# Fitting a helical minibinder to RecO

How does a small protein grip a surface where greasy side chains lie among charged ones? Covering a hydrophobic group releases water, but covering a charge costs energy unless it gains a partner. That is the problem at this site on the target, the RecO N-terminal protein from Hydrogenimonas, shown here as what may be a single domain.

Nothing here rests on binding measurements; every structure and outcome is computed.

Target sequence: MQGYILNVKKAKNEDTIVSILTKERLEVLYRFYGARHPIVTTGFKVDFEIEKDSIQFLPKLRNVIHLGFPWLKETNRLTIWQHFITLLYDHLKDVEIPGNFYFDILEHSANIWHLQNPMRTAVESYLSILEHEGRLHKPDSCFICSKALQENIALIRAFLPAHPNCVIARSYPKDQIKVLMETQKTILLDNKEVEGLWLTLLEGM

Starting binder, 73 residues: SVNINIKDPKIRKKAKELLKKAEKGEKEMYKLLNKFLKEGDVLTDKQIKELRKAFRKLMVKKFRFLRIYRKGQ

This is the structural model for those sequences.
Amino acid sequence: MQGYILNVKKAKNEDTIVSILTKERLEVLYRFYGARHPIVTTGFKVDFEIEKDSIQFLPKLRNVIHLGFPWLKETNRLTIWQHFITLLYDHLKDVEIPGNFYFDILEHSANIWHLQNPMRTAVESYLSILEHEGRLHKPDSCFICSKALQENIALIRAFLPAHPNCVIARSYPKDQIKVLMETQKTILLDNKEVEGLWLTLLEGM
Amino acid sequence: SVNINIKDPKIRKKAKELLKKAEKGEKEMYKLLNKFLKEGDVLTDKQIKELRKAFRKLMVKKFRFLRIYRKGQ
């Protein structure tokens, strides 16, 4: 089966506990001597097998094969990918069966990660997650004071819209954010504005 | 879509002209945006630059309308 490694935790001795997002499930697996081998790294896509043992507390991770991407050797792209994966893990870690959507987002995102600024793909993928979760809202009223928004809006965690005076956050033209929310694409934003959205995303999903 | 609450007929006429230009510019920007979104999931730097140019022109048209609208209040 195939999945994305979302998290690797150190266990007793040199063992590791590995969380892998598959098409259907977030699998939590035990790997004996896992710290000895770098093939099990956060953000890697792997083919693997699960060995269930009725005596064992966790099922075992076996026969791991790394399914590489052309951009893995580009340090900047890999670093941003691993940050995005960590954010997703923190969001999903208590959900055993998140459904197909999150695996499908990672499949799409990984296949295009080299084609543009990776912060653009991360932000756009997060907007798709927000829509899937019913958390993507029109920028009509301020989250803080509930009053109507004007021509400039601030975005806080979860891209919630607010008056620039109600929060300490980066601000954007309202019409620019309307297009962002409507299309889930960063096509009206420059790289500096995209970096601002990325920094907001780093606060948490 | 066309009733602008402004007493001065000269200012009202100017506001109507500016609103029509802004609405036309908005339609043109969304047409270009939808065209580029059909061409692929990832836009080129040239496509982004072209969209941002159209967006900036639209923002100028909206600003000119709002300024005249406020003058008529």

Each mutant is made from the running best and compared with it, beginning with the starting binder.

## Helix 1 and the target's 179–187 stretch

Binder L37, in helix 1, rests against the target's T183, K185 and I187. Is L37A an upgrade?

Prediction: No, a large downgrade. The mutant has no reliable bound model. Alanine's methyl group probably leaves a gap where leucine covered the target's hydrophobic atoms.

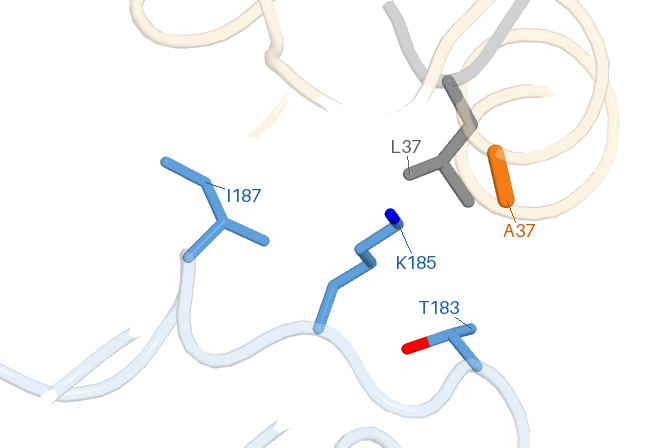
L37A beside target T183, K185 and I187, with the old side chain gray, the new one orange and target residues blue. These views use one predicted model apiece and draw its polar contacts as dashes; the discussion ignores those that don't recur across predictions.

Binder Y30, earlier in that helix, lies against target V179 and hydrogen-bonds to E182. I need a binder at least as good as the running best. Does Y30K clear that bar?

Prediction: No, it falls short, and its placement becomes uncertain. Lysine could in principle pair with E182, but a flexible chain is probably a poor substitute for a rigid ring with a well-placed hydroxyl.

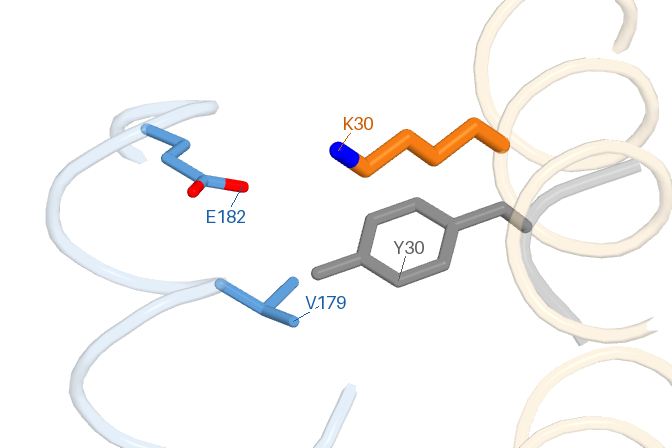
Y30K with target V179 and E182.

## Helix 2 and the connecting loop

Binder R52, in helix 2, lies along target L188, L189 and D190, hydrogen-bonds to the L188 backbone and forms salt bridges with D190 and E193. Is the R52K mutant a stronger binder than the running best?

Prediction: No, weaker. No convincing complex emerges. The charge is preserved, so the loss probably reflects arginine's longer reach and its flat guanidinium group, which can donate hydrogen bonds in several directions.

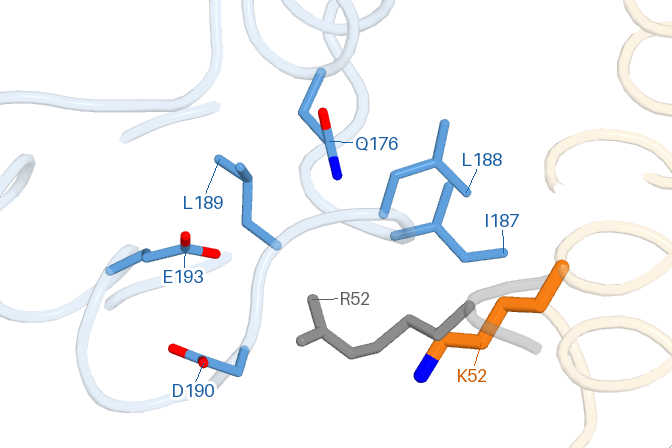
R52K among target Q176, I187, L188, L189, D190 and E193.

Binder V42, in the loop between helices 1 and 2, nestles against target I112, L115 and Q116. How would binding shift if the binder took on V42S?

Prediction: It would likely weaken. The bound arrangement is left in doubt. Serine is small and polar, and presumably does little to shield the target's isoleucine and leucine from water.

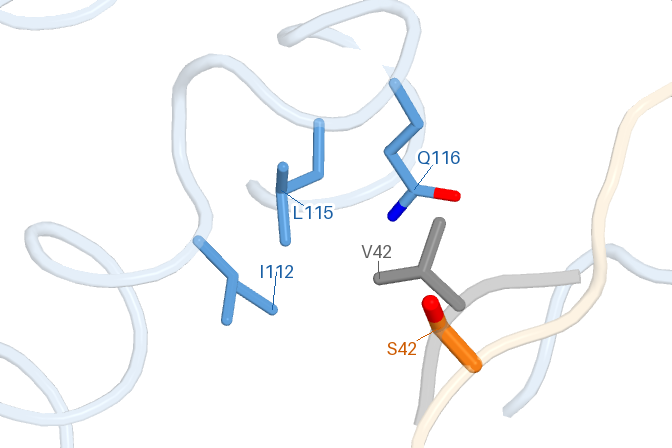
V42S laid onto the earlier design's pose, with target I112, L115 and Q116.

## Helix 2 around target D175 and E151

Binder L58, in helix 2, has no lasting contact with the target. Is L58F an upgrade?

Prediction: Yes, a large upgrade, and the mutant becomes the running best. F58 reaches target D175, and binder K62 gains a salt bridge with target E151. Binder E26 also comes close to D175, a pairing of like charges that is apparently tolerated. The larger ring may fill space at the edge of the interface and help settle the helix.

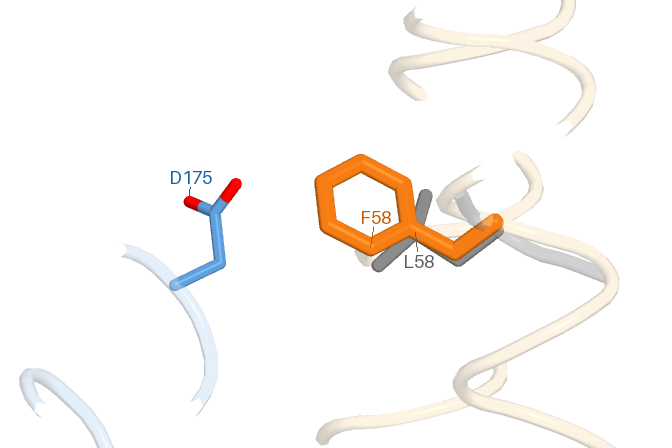
L58F next to target D175.

Binder F55, a helical turn away, sits against target D175, Q176 and L188. Does F55L give a binder at least as good as the running best?

Prediction: No, it falls far short. The mutant cannot be placed with confidence. Leucine is still hydrophobic, which suggests that this spot needs the breadth and flatness of the ring.

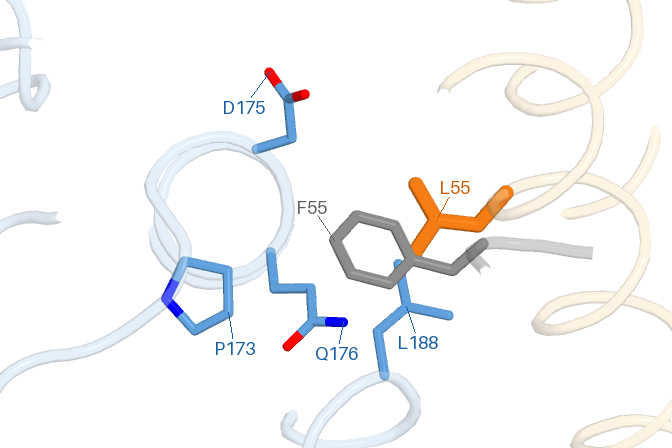
F55L with target P173, D175, Q176 and L188.

Binder L66, farther along helix 2, leans on target E151. Is the L66Y mutant a stronger binder than the running best?

Prediction: No, weaker. Y66 only grazes E151. Although tyrosine can hydrogen-bond to glutamate, its longer, stiffer side chain seems to fit here less well than leucine.

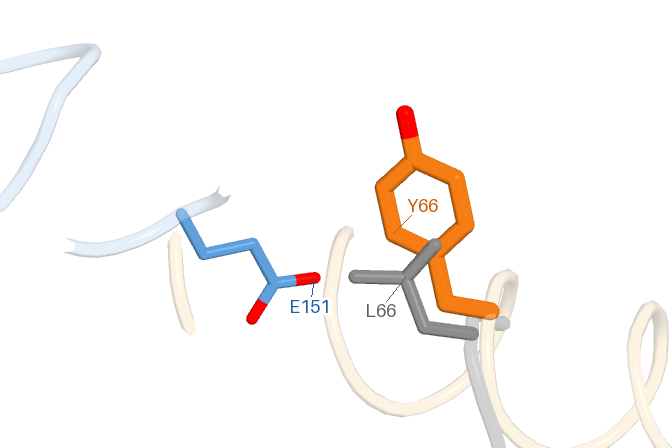
L66Y near target E151.

Binder F58 now rests on target D175. How would binding shift with F58R?

Prediction: It would likely weaken sharply. No dependable bound model results, despite the opposite charges of arginine and aspartate. Binder K62 already pairs with D175, so a further positive charge may offer too little to repay the loss of the hydrophobic ring.

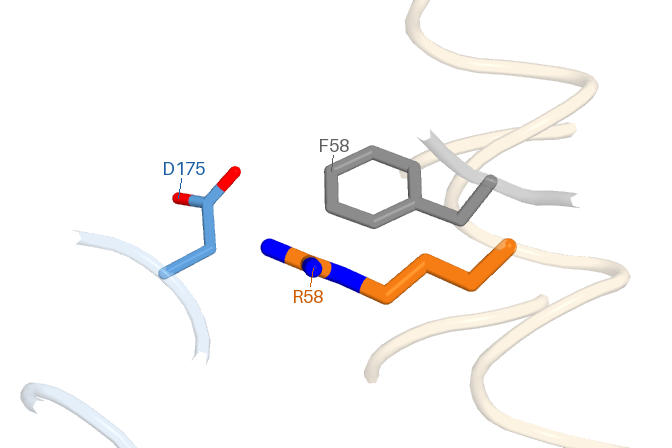
F58R next to target D175.

## Helix 1 and the polar contacts of helix 2

Binder Y30 still covers target V179 and hydrogen-bonds to E182. Is Y30I an upgrade?

Prediction: No, a large downgrade. Where the binder sits becomes unclear. Isoleucine could suit a valine neighbor, but it is shorter and offers E182 no hydrogen bond, either of which may matter.

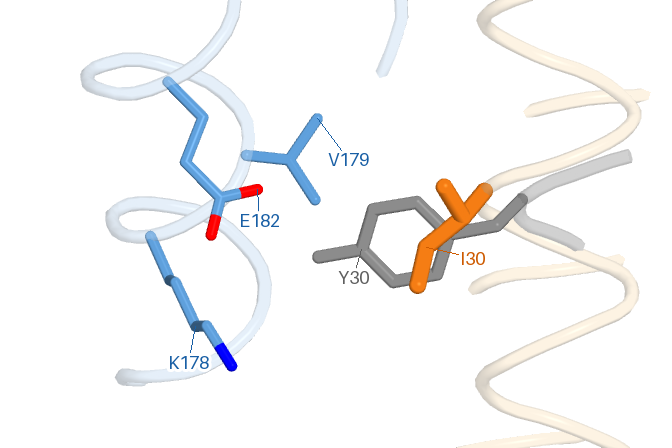
Y30I laid onto the earlier design's pose, with target K178, V179 and E182.

Binder R52 retains its links to the target's L188 backbone, D190 and E193, now with F58 in place. Does R52K in this setting at least match the running best?

Prediction: No, it falls far short. K52 merely brushes target I187 and L188, and the salt bridges and backbone hydrogen bond are gone. Binder L33 loses target I187, L37 loses T183, and E26 is no longer close to D175. These distant changes suggest that arginine helps position the whole binder.

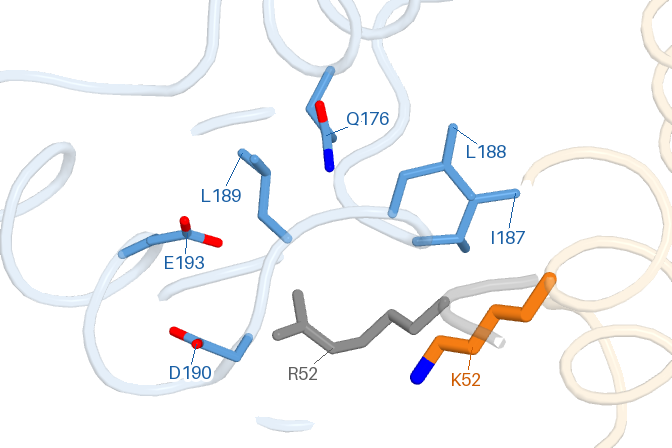
R52K in the F58 binder, with target Q176, I187, L188, L189, D190 and E193.

Binder F58 presents a nonpolar ring to target D175. Is the F58H mutant a stronger binder than the running best?

Prediction: No, weaker, even though H58 forms a hydrogen bond to D175. An exposed aspartate already has water for partners, so that bond may gain little. With leucine, arginine and histidine all behind phenylalanine, the position seems to favor a broad hydrophobic ring.

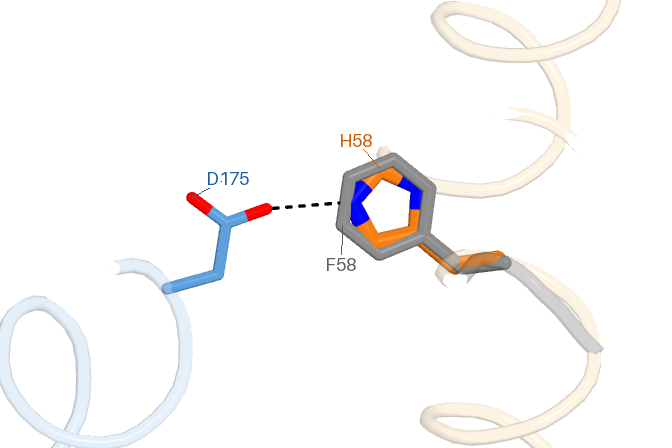
F58H next to target D175.

Binder Y30 meets target V179 with its ring and E182 with its hydroxyl. How would binding shift with Y30F?

Prediction: It would likely weaken a great deal, with no trustworthy placement on the target. This edit removes only the hydroxyl, making it the clearest hint that the hydrogen bond to E182 matters. Lysine and isoleucine also lack that hydroxyl.

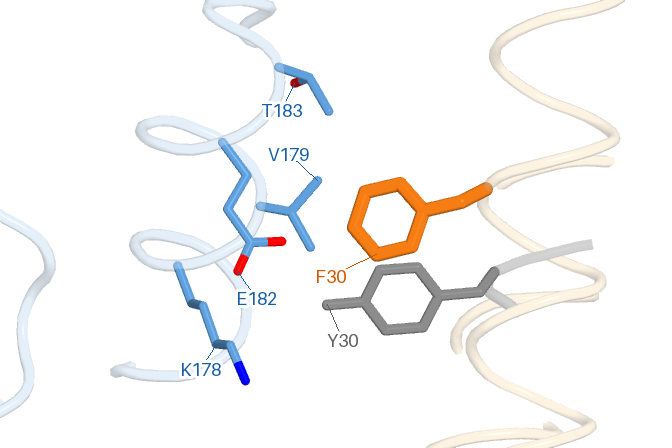
Y30F with target K178, V179, E182 and T183.

Binder L33, in helix 1, touches target V179, T183 and I187 in the running best. Is L33H an upgrade?

Prediction: No, a large downgrade. The complex is no longer modelled reliably. Histidine probably brings polar nitrogens into a mostly hydrophobic patch without satisfying them.

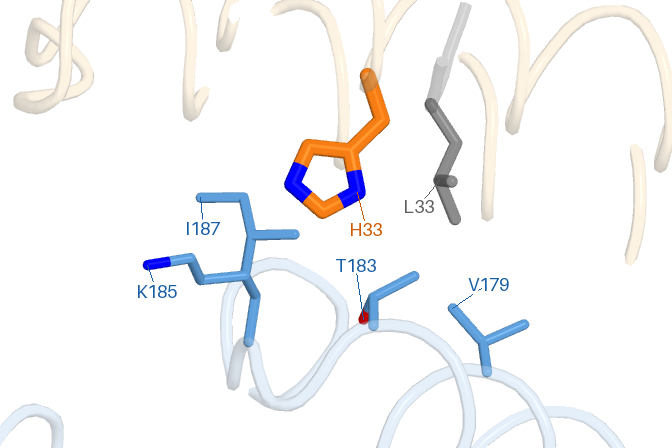
L33H among target V179, T183, K185 and I187.

## The loop and the end of helix 2

Binder L43, in the loop, contacts target I187. Does L43Y clear the bar set by the running best?

Prediction: Yes, and surpasses it, so the mutant takes over as the running best, carrying F58 with it. Y43 keeps I187, extends to target R120 and E124, and hydrogen-bonds to E124. Binder L51 gains target L188, while L33 loses I187 and D41 loses its backbone hydrogen bond to K185. Tyrosine likely pays for these losses by combining hydrophobic cover with a polar tip that reaches a new partner.

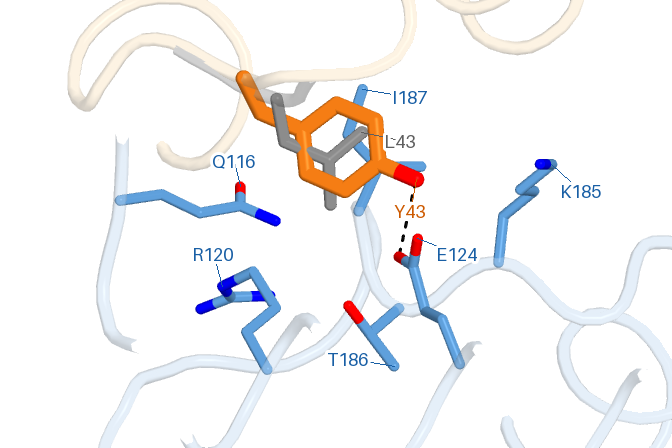
L43Y with target Q116, R120, E124, K185, T186 and I187.

Binder D41, also in the loop, lies against target H108. Is the D41Q mutant a stronger binder than the running best?

Prediction: No, about equivalent, and D41 stays. Q41 hydrogen-bonds to H108, but binder V42 loses contact with target I112. The gain and loss may cancel, and a negative charge does not appear essential here.

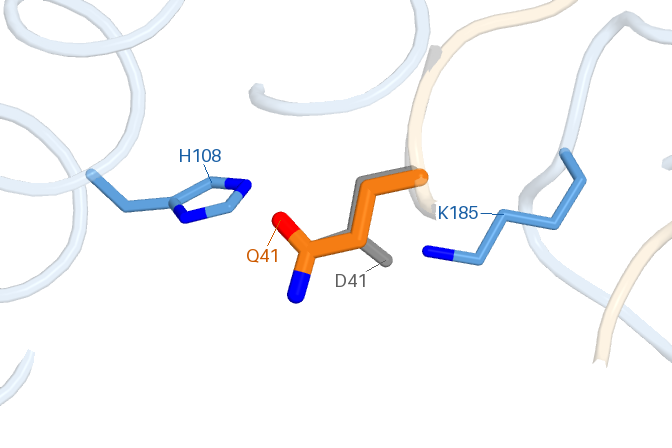
D41Q with target H108 and K185.

Binder R70, near the end of helix 2, makes only glancing contact with target E151. How would binding shift with R70H?

Prediction: It would probably not shift, and R70 is kept. H70 has no persistent contact with the target. The arginine presumably contributes little, leaving little to lose.

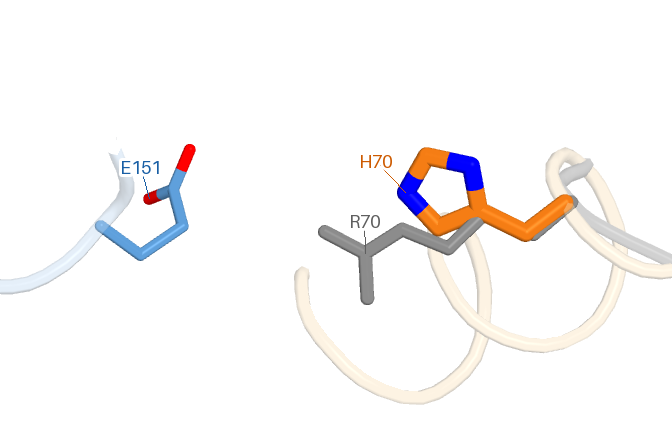
R70H near target E151.

Binder Y43 lies against target R120, E124 and I187 and hydrogen-bonds to E124. Is Y43R an upgrade?

Prediction: No, a large downgrade. The mutant finds no well-defined position. Arginine might pair with E124, but it would bring a positive charge near target R120 and probably cover I187 less well than tyrosine or leucine.

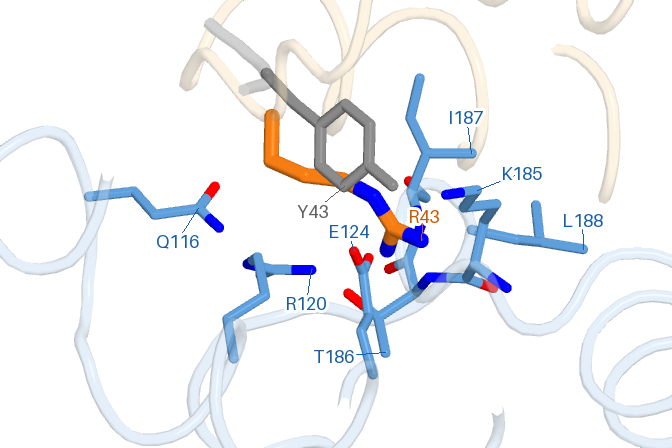
Y43R laid onto the earlier design's pose, with target Q116, R120, E124, K185, T186, I187 and L188.

## The resulting interface

The best design overall is the starting binder with L43Y/L58F. It is predicted to bind far better than the start, and its interface is modelled with confidence.

Final binder: SVNINIKDPKIRKKAKELLKKAEKGEKEMYKLLNKFLKEGDVYTDKQIKELRKAFRKFMVKKFRFLRIYRKGQ

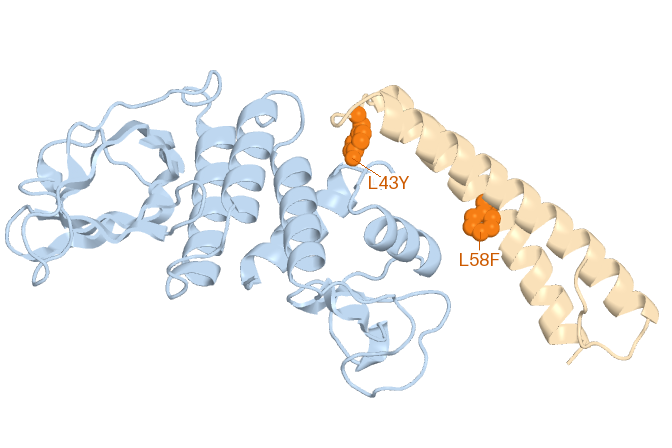
The whole final complex, with the target pale blue, the binder pale orange and the side chains that differ from the start as orange spheres.

What does this target want from a binder? The predictions favor hydrophobic cover over its nonpolar patches: leucines at binder positions 33 and 37 against the target's 179–187 stretch, and valine at 42 against I112 and L115. On helix 2 they favor phenylalanine at 55, spanning target P173, D175, Q176 and L188, and at 58, beside D175. Leucine is preferred to tyrosine at 66.

The favored polar contacts come from particular side-chain shapes. Tyrosines at binder positions 30 and 43 each cover a hydrophobic target residue while hydrogen-bonding to a glutamate, E182 and E124 respectively. Arginine at 52 joins the target's L188 backbone to its acidic neighbors D190 and E193. Binder K62 also pairs with target E151 and D175, though no edit tests it. Positions 41 and 70 each tolerate the substitution tried.

The predictions argue against shrinking the hydrophobic contacts or making them polar, and against trading an aromatic ring for a positive charge just because an acid is nearby. Even the conservative-looking Y30F, R52K and F55L are predicted to cost binding, so exact shape and hydrogen-bond geometry appear to matter as much as chemical class.